The target is a MerR family transcriptional regulator from Pseudomonadota, possibly a single domain of it.

Target sequence: MKIGEIANAAGVTTSRIRFYEKRGIIAPAARGPNGYRDYPEDLIALLRFIEQAQGLGFTLREIASVEVRSGPHPISCAEAIGLLAKKRDAVDALIAEAEERKRRIDSLISELQESQARSED

Starting minibinder sequence: GDDDEAQARELRGLVEVLRERARNDPRYRPYLRAVDEAIDAAERIISESDDEDERIIAFYKLYFLLPDLRNGRYRSDEEAQREYRRRLQ

Computed backbone of the complex, before any changes:
């Protein structure tokens, strides 16, 4: 497939594909019959995997925990659901921590406001 | 600084996870030289580079080469070594 077709199907820019190719993350394209760069179709699934993982904030450790395969399905549906559920749980924990921190800040503000009001009496 | 050393340490640990995975999977046996060369190159860059992005890219180069080897995309260890060296350039 041509670079524009791969980019559209994978939901990434052609600049992103060229970057991965230039950095050696994906194999260099072969030249097709008309001299265009010719990218294999199984690259679509790999690019989607990388972009989804990066866009959802997966760490390198989380990515490394998966043994991806070549071809159109780098991971199974069951593997994907498991990874996403673990990530959701981690994000839920971060949200809970942030909410607790906000509650503590609000409490401290209230204490200082009460102290300020008492000293003005 | 401390953040650079911590990142390099984490990446070396992740490369070791990949090394153990490759040692335990018989599908890599036809490609032992390519696997060893790729792992050693990644470890060298991660240990020696002062550039955080270069260290991360070295990890990704290794991580995405391994499924090609495991899946039997290359007909020989020599062919796989040539492909990895091309990716280094």

All structures and binding outcomes here are computed predictions, not laboratory measurements.

Binder Phe64, on helix 3, rests against target Ile25, Leu46 and Ile50. A quick check on Phe64 to Val: gain, loss, or wash against the starting baseline?

Result: A predicted loss, so the baseline stands. The variant has no reliable docked position. Valine is hydrophobic too, but probably too short to fill the space the ring occupies.

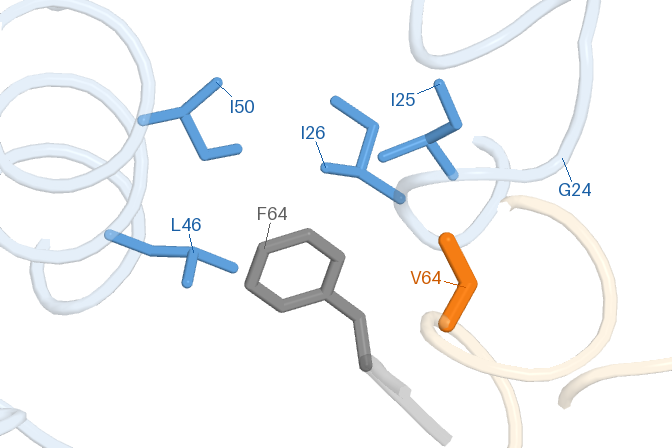
Phe64 to Val, overlaid on the baseline pose, with the old side chain gray, the new one orange, and target Gly24, Ile25, Ile26, Leu46 and Ile50 blue. The close-ups each come from a single predicted structure, whose polar contacts are dashed; some don't hold up in repeat predictions, and the text doesn't count them.

Binder Lys61 hydrogen-bonds to the backbone of target Arg23 and touches Gly24, while binder Glu48, on helix 2, makes no lasting contact. Does Glu48 to Arg with Lys61 to Ser outperform the baseline?

Result: No, it is predicted to underperform, and its placement is uncertain. Serine probably cannot reach the backbone that lysine does, although either mutation could be responsible.

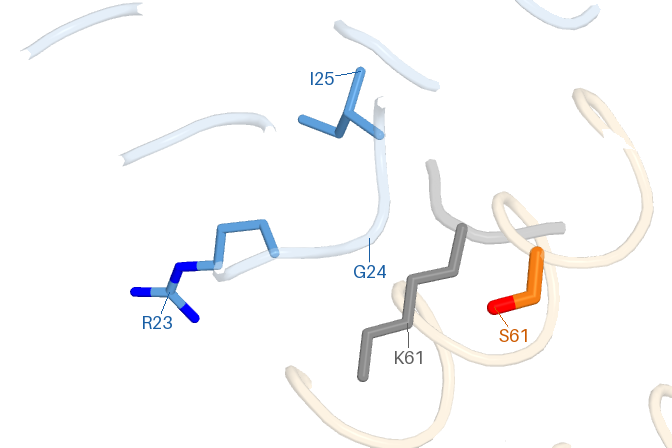
Lys61 to Ser beside target Arg23, Gly24 and Ile25.

Binder Pro67, in helix 3, lies against target loop residues Val68 and Arg69 and makes a backbone hydrogen bond to Ser70. If the baseline acquires Pro67 to Phe, which way does binding move?

Result: Upward, by prediction, and this becomes the baseline. The ring meets target Asp42, Leu46 and Val68. Binder Phe64 adds target Leu43 and Leu47, and binder Tyr60 hydrogen-bonds to target Gln54, though binder Tyr63 loses its bonds to the target backbone. Burying more hydrophobic surface likely outweighs that loss.

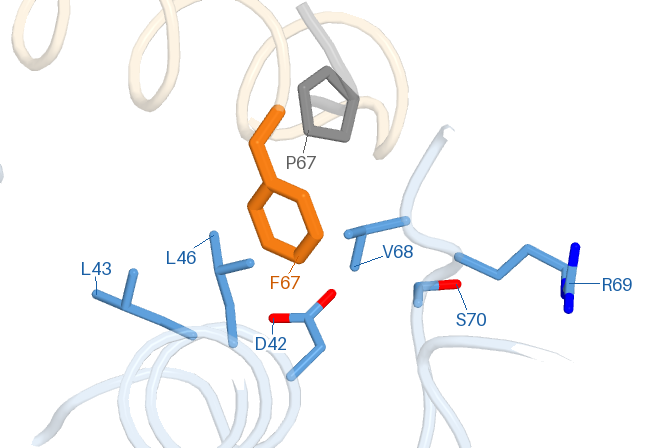
Pro67 to Phe among target Asp42, Leu43, Leu46, Val68, Arg69 and Ser70.

Binder Ile56 grazes target Leu60. Binder Arg87, on helix 4, touches target Gly24, Ile26 and Ala27 and hydrogen-bonds to the Ile25 backbone. Is Ile56 to Leu with Arg87 to Lys a gain, a loss, or a wash?

Result: A large predicted loss, with no dependable pose. Lysine keeps the charge but lacks arginine's flat, branched hydrogen-bonding tip, which may matter against this loop. The leucine could also contribute.

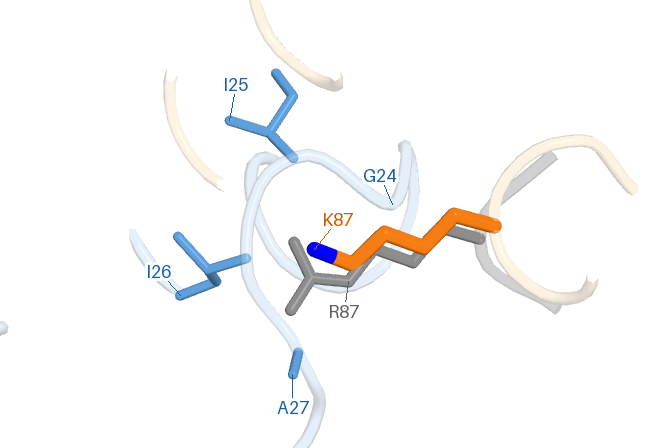
Arg87 to Lys beside target Gly24, Ile25, Ile26 and Ala27.

Binder Lys61 now touches target Gly24 and Ile25 while bonding to the Arg23 backbone; binder Val35, on helix 2, has no consistent target partner. Does Val35 to Ala with Lys61 to Asp beat the baseline?

Result: No, predicted binding is far worse, and the docking is unresolved. Aspartate cannot donate lysine's hydrogen bond, and alanine may loosen the binder's own packing, but their effects cannot be separated.

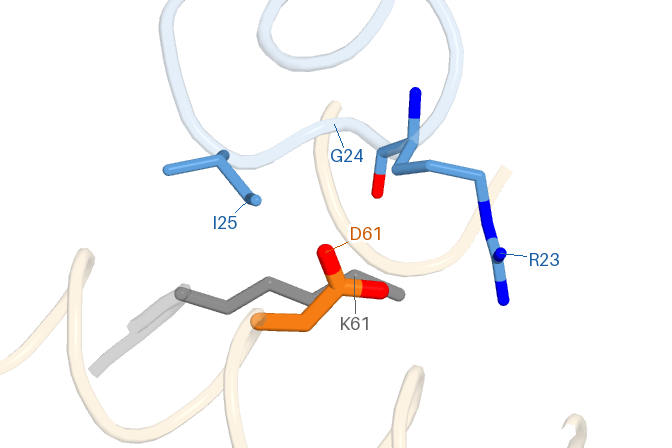
Lys61 to Asp, overlaid on the baseline pose, near target Arg23, Gly24 and Ile25.

Binder Tyr60 contacts target Ile25 and Leu60 and hydrogen-bonds to Gln54, while binder Asn71 hydrogen-bonds to target Ser70. Given Tyr60 to Leu and Asn71 to Ser, where would binding go?

Result: Upward in the prediction, and both mutations join the baseline. The leucine keeps only target Ile25, and the serine brushes target Asp42 and Ser70. These sparser contacts do not explain the gain, and neither mutation can be credited alone.

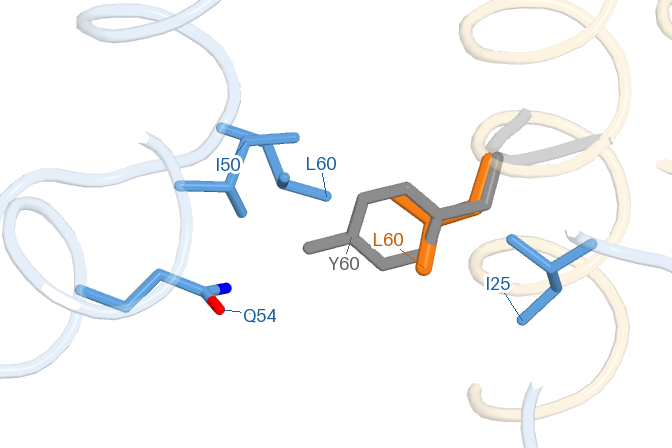
Tyr60 to Leu with target Ile25, Ile50, Gln54 and Leu60.

The binder's new Leu60 touches just target Ile25. Leu60 to Trp: gain, loss, or wash?

Result: A predicted gain, carried into the baseline. Tryptophan spans target Ile25, Ile50 and Leu60, so its broad ring probably covers hydrophobic surface that leucine leaves open.

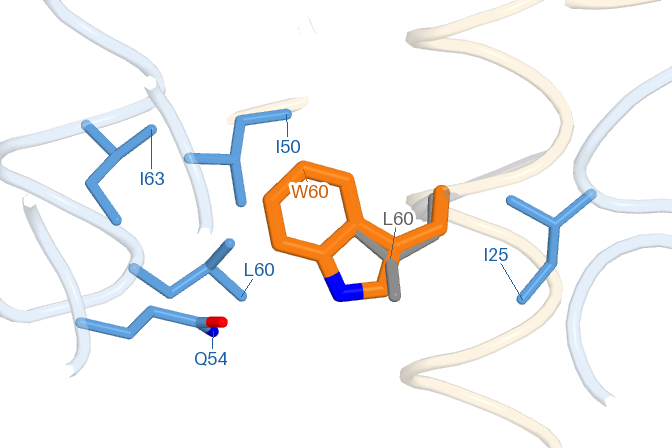
Binder Leu60 to Trp with target Ile25, Ile50, Gln54, Leu60 and Ile63.

On helix 1, binder Leu14 sits against target Leu60, Arg61 and Ala64. Is it fair to say that Leu14 to Asp outperforms the baseline?

Result: Yes, it is predicted to bind better and becomes the baseline. Aspartate still touches target Leu60 and Arg61 and forms a salt bridge with the arginine, which binder Glu10 and Val17 also gain contacts with. Pairing that positive charge likely helps seat helix 1.

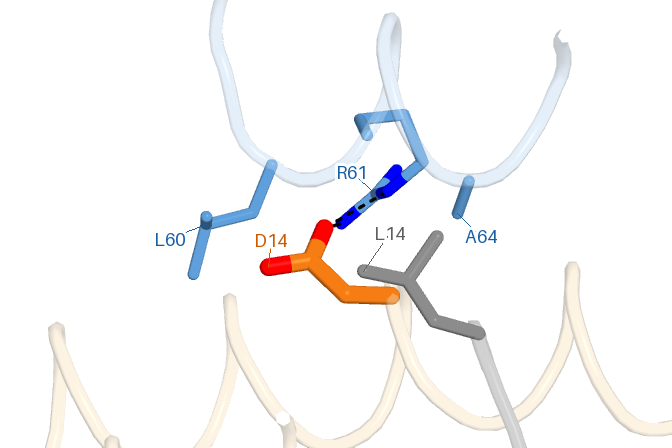
Leu14 to Asp beside target Leu60, Arg61 and Ala64.

Binder Leu11, also on helix 1, only skims target Leu60. If the baseline takes Leu11 to Ile, which way does binding move?

Result: Probably nowhere; predicted binding stays about level, and the baseline is unchanged. Isoleucine makes the same glancing contact, so this peripheral site seems to accept either shape.

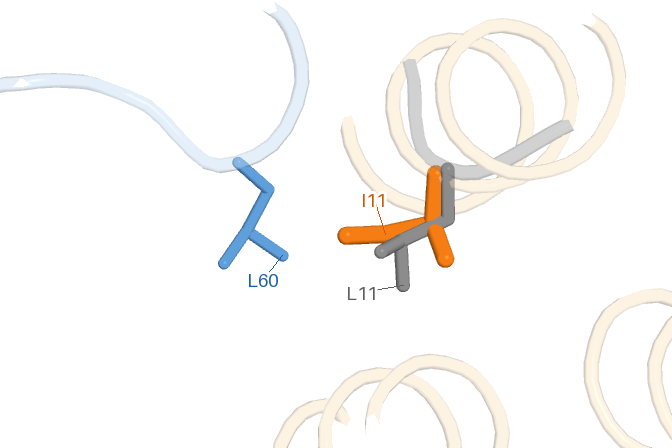
Leu11 to Ile near target Leu60.

Binder Arg21 hydrogen-bonds to the backbone of target Ser65 and forms a salt bridge with Glu67. Binder Trp60 covers target Ile25, Ile50, Leu60 and Ile63. Is Arg21 to Trp with Trp60 to Leu a gain, a loss, or a wash?

Result: A large predicted loss. Trp21 leans on target Val66 and Glu67 without either polar bond, and the leucine reaches only target Ile25. Undoing the earlier gain at position 60 probably hurts, and losing arginine's charge may add to the cost.

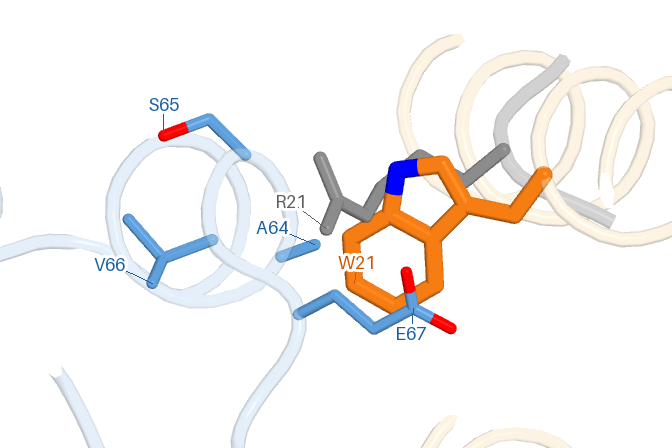
Arg21 to Trp beside target Ala64, Ser65, Val66 and Glu67.

Binder Arg70, on helix 3, forms a salt bridge with target Glu67 and hydrogen-bonds to the Val68 backbone. Does Arg70 to Ala outperform the baseline?

Result: No, predicted performance is on par, and arginine stays. Alanine makes no persistent contact, and binder Arg21 also loses its bridge to target Glu67. These charge pairs may contribute little, perhaps because water competes for them.

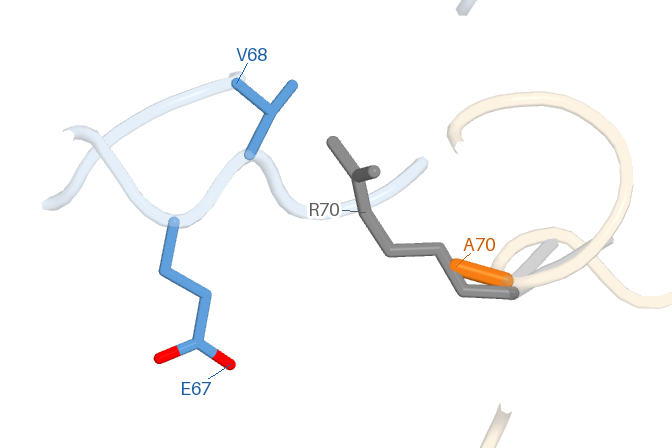
Arg70 to Ala near target Glu67 and Val68.

Binder Arg87 still hydrogen-bonds to the backbone of target Ile25 and touches Ala27. With Arg87 to Glu, where would binding head?

Result: Sharply downward, by prediction. Glutamate scarcely reaches target Ala27, and binder Glu10 loses its salt bridge to target Arg61. The backbone bond is gone too, which suggests this target loop needs a hydrogen-bond donor that glutamate cannot supply.

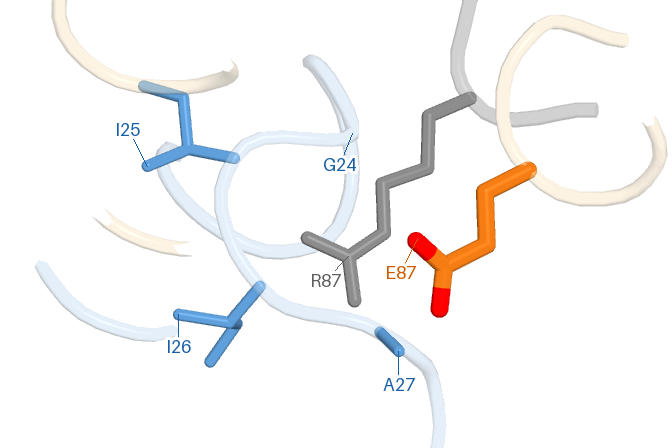
Arg87 to Glu beside target Gly24, Ile25, Ile26 and Ala27.

Arg27, in a binder loop, pairs with target Glu67, while binder Trp60 lies across target Ile25, Ile50, Leu60 and Ile63. Arg27 to Glu plus Trp60 to Tyr: gain, loss, or wash?

Result: A predicted loss. Glu27 has no stable target contact, and binder Arg21 lets go of target Glu67. Tyrosine hydrogen-bonds to target Gln54 but gives up Ile50 and Ile63. Reduced hydrophobic coverage, charge repulsion, or both could be responsible.

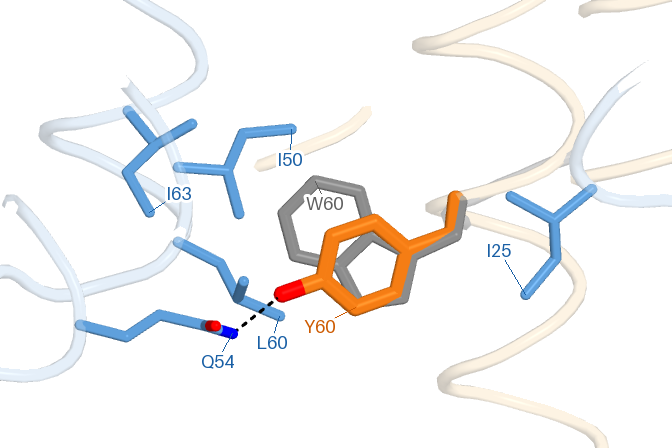
Trp60 to Tyr with target Ile25, Ile50, Gln54, Leu60 and Ile63.

Binder Lys61 lies along target Gly24 and Ile25. Binder Arg73, in a loop, touches target Pro40 and forms a salt bridge with Asp42. Does Lys61 to Leu with Arg73 to Met improve on the baseline?

Result: No, it is predicted to fare far worse, and no trustworthy pose emerges. Methionine cannot form the salt bridge, and branched leucine may fit the target loop poorly. Every variant replacing Lys61 falls behind, though always with a second mutation present.

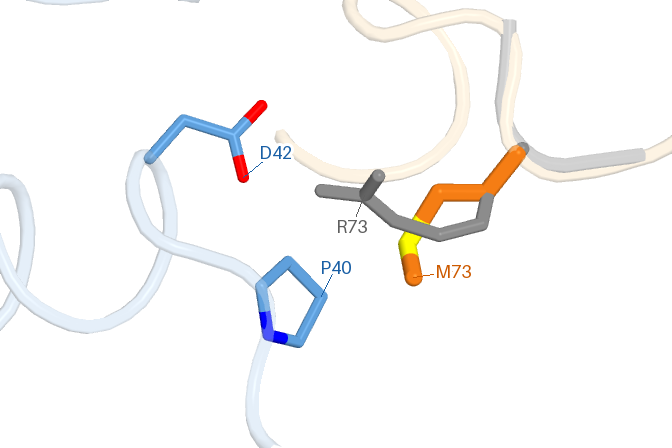
Arg73 to Met, overlaid on the baseline pose, near target Pro40 and Asp42.

Binder Phe67 contacts target Asp42 and Leu46, and binder Trp60 retains its hydrophobic patch. If the baseline acquires Trp60 to Tyr and Phe67 to Met, which way does binding move?

Result: Downward, the prediction says. Tyrosine again trades target Ile50 and Ile63 for a bond to Gln54, and methionine touches only target Leu46. Thinner packing along helix 3 is a plausible cause, with each mutation's share unknown.

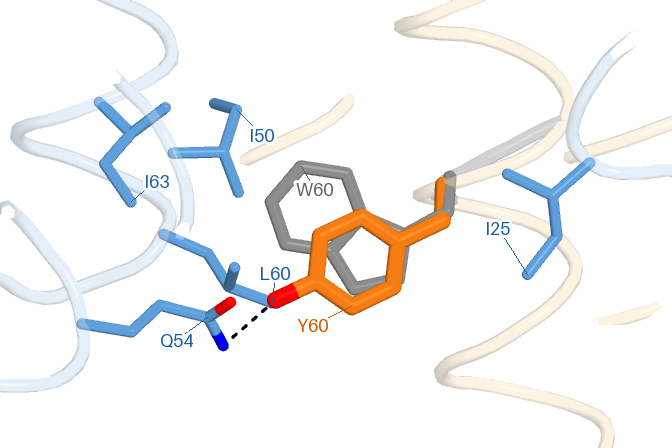
Trp60 to Tyr among target Ile25, Ile50, Gln54, Leu60 and Ile63.

Binder Asp14 touches target Leu60 and forms a salt bridge with Arg61. Is Asp14 to Glu a gain, a loss, or a wash?

Result: A large predicted loss. Glutamate touches both residues but bonds to the backbone of target Arg61 instead of pairing with its charge. Binder Glu10 also loses its bridge to that arginine, and binder Val17 its contact. The extra carbon apparently puts the charge in an unsuitable place.

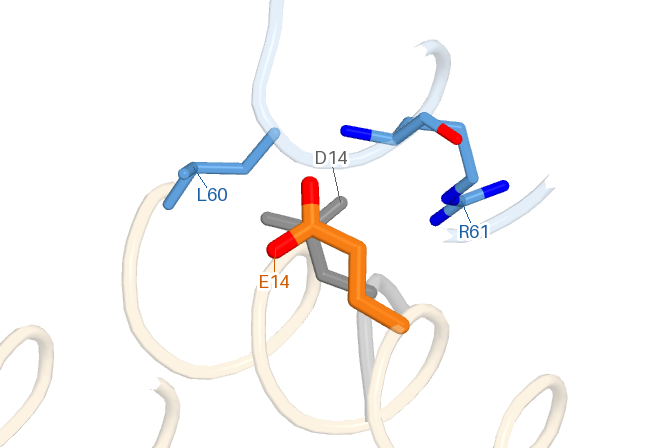
Asp14 to Glu beside target Leu60 and Arg61.

The best design overall carries Leu14 to Asp, Tyr60 to Trp, Pro67 to Phe and Asn71 to Ser. It is predicted to bind far better than the start, with a confidently modelled interface.

Final sequence: GDDDEAQARELRGDVEVLRERARNDPRYRPYLRAVDEAIDAAERIISESDDEDERIIAFWKLYFLLFDLRSGRYRSDEEAQREYRRRLQ

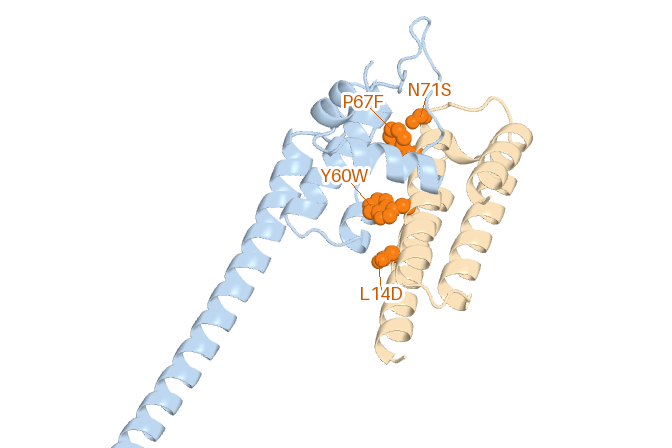
The final complex, with the target pale blue, the binder pale orange, and side chains that differ from the start as orange spheres.

The predictions favor large aromatic side chains on binder helix 3. Trp60, Phe64 and Phe67, alongside Tyr63, cover the hydrophobic surface around target Ile25, Leu46, Ile50 and Leu60. Around that core, they favor a short acid at binder position 14 for target Arg61, and arginine at binder position 87 for the target Ile25 backbone. Binder Lys61 also appears worth keeping, as, less certainly, do Arg21 and Arg73, although that evidence comes from paired mutations.

Binder position 11 tolerates isoleucine and position 70 tolerates alanine. The predictions argue against shrinking the core aromatics, placing acids beside the target loop from Gly24 to Ala27, and assuming that side chains of equal charge are interchangeable.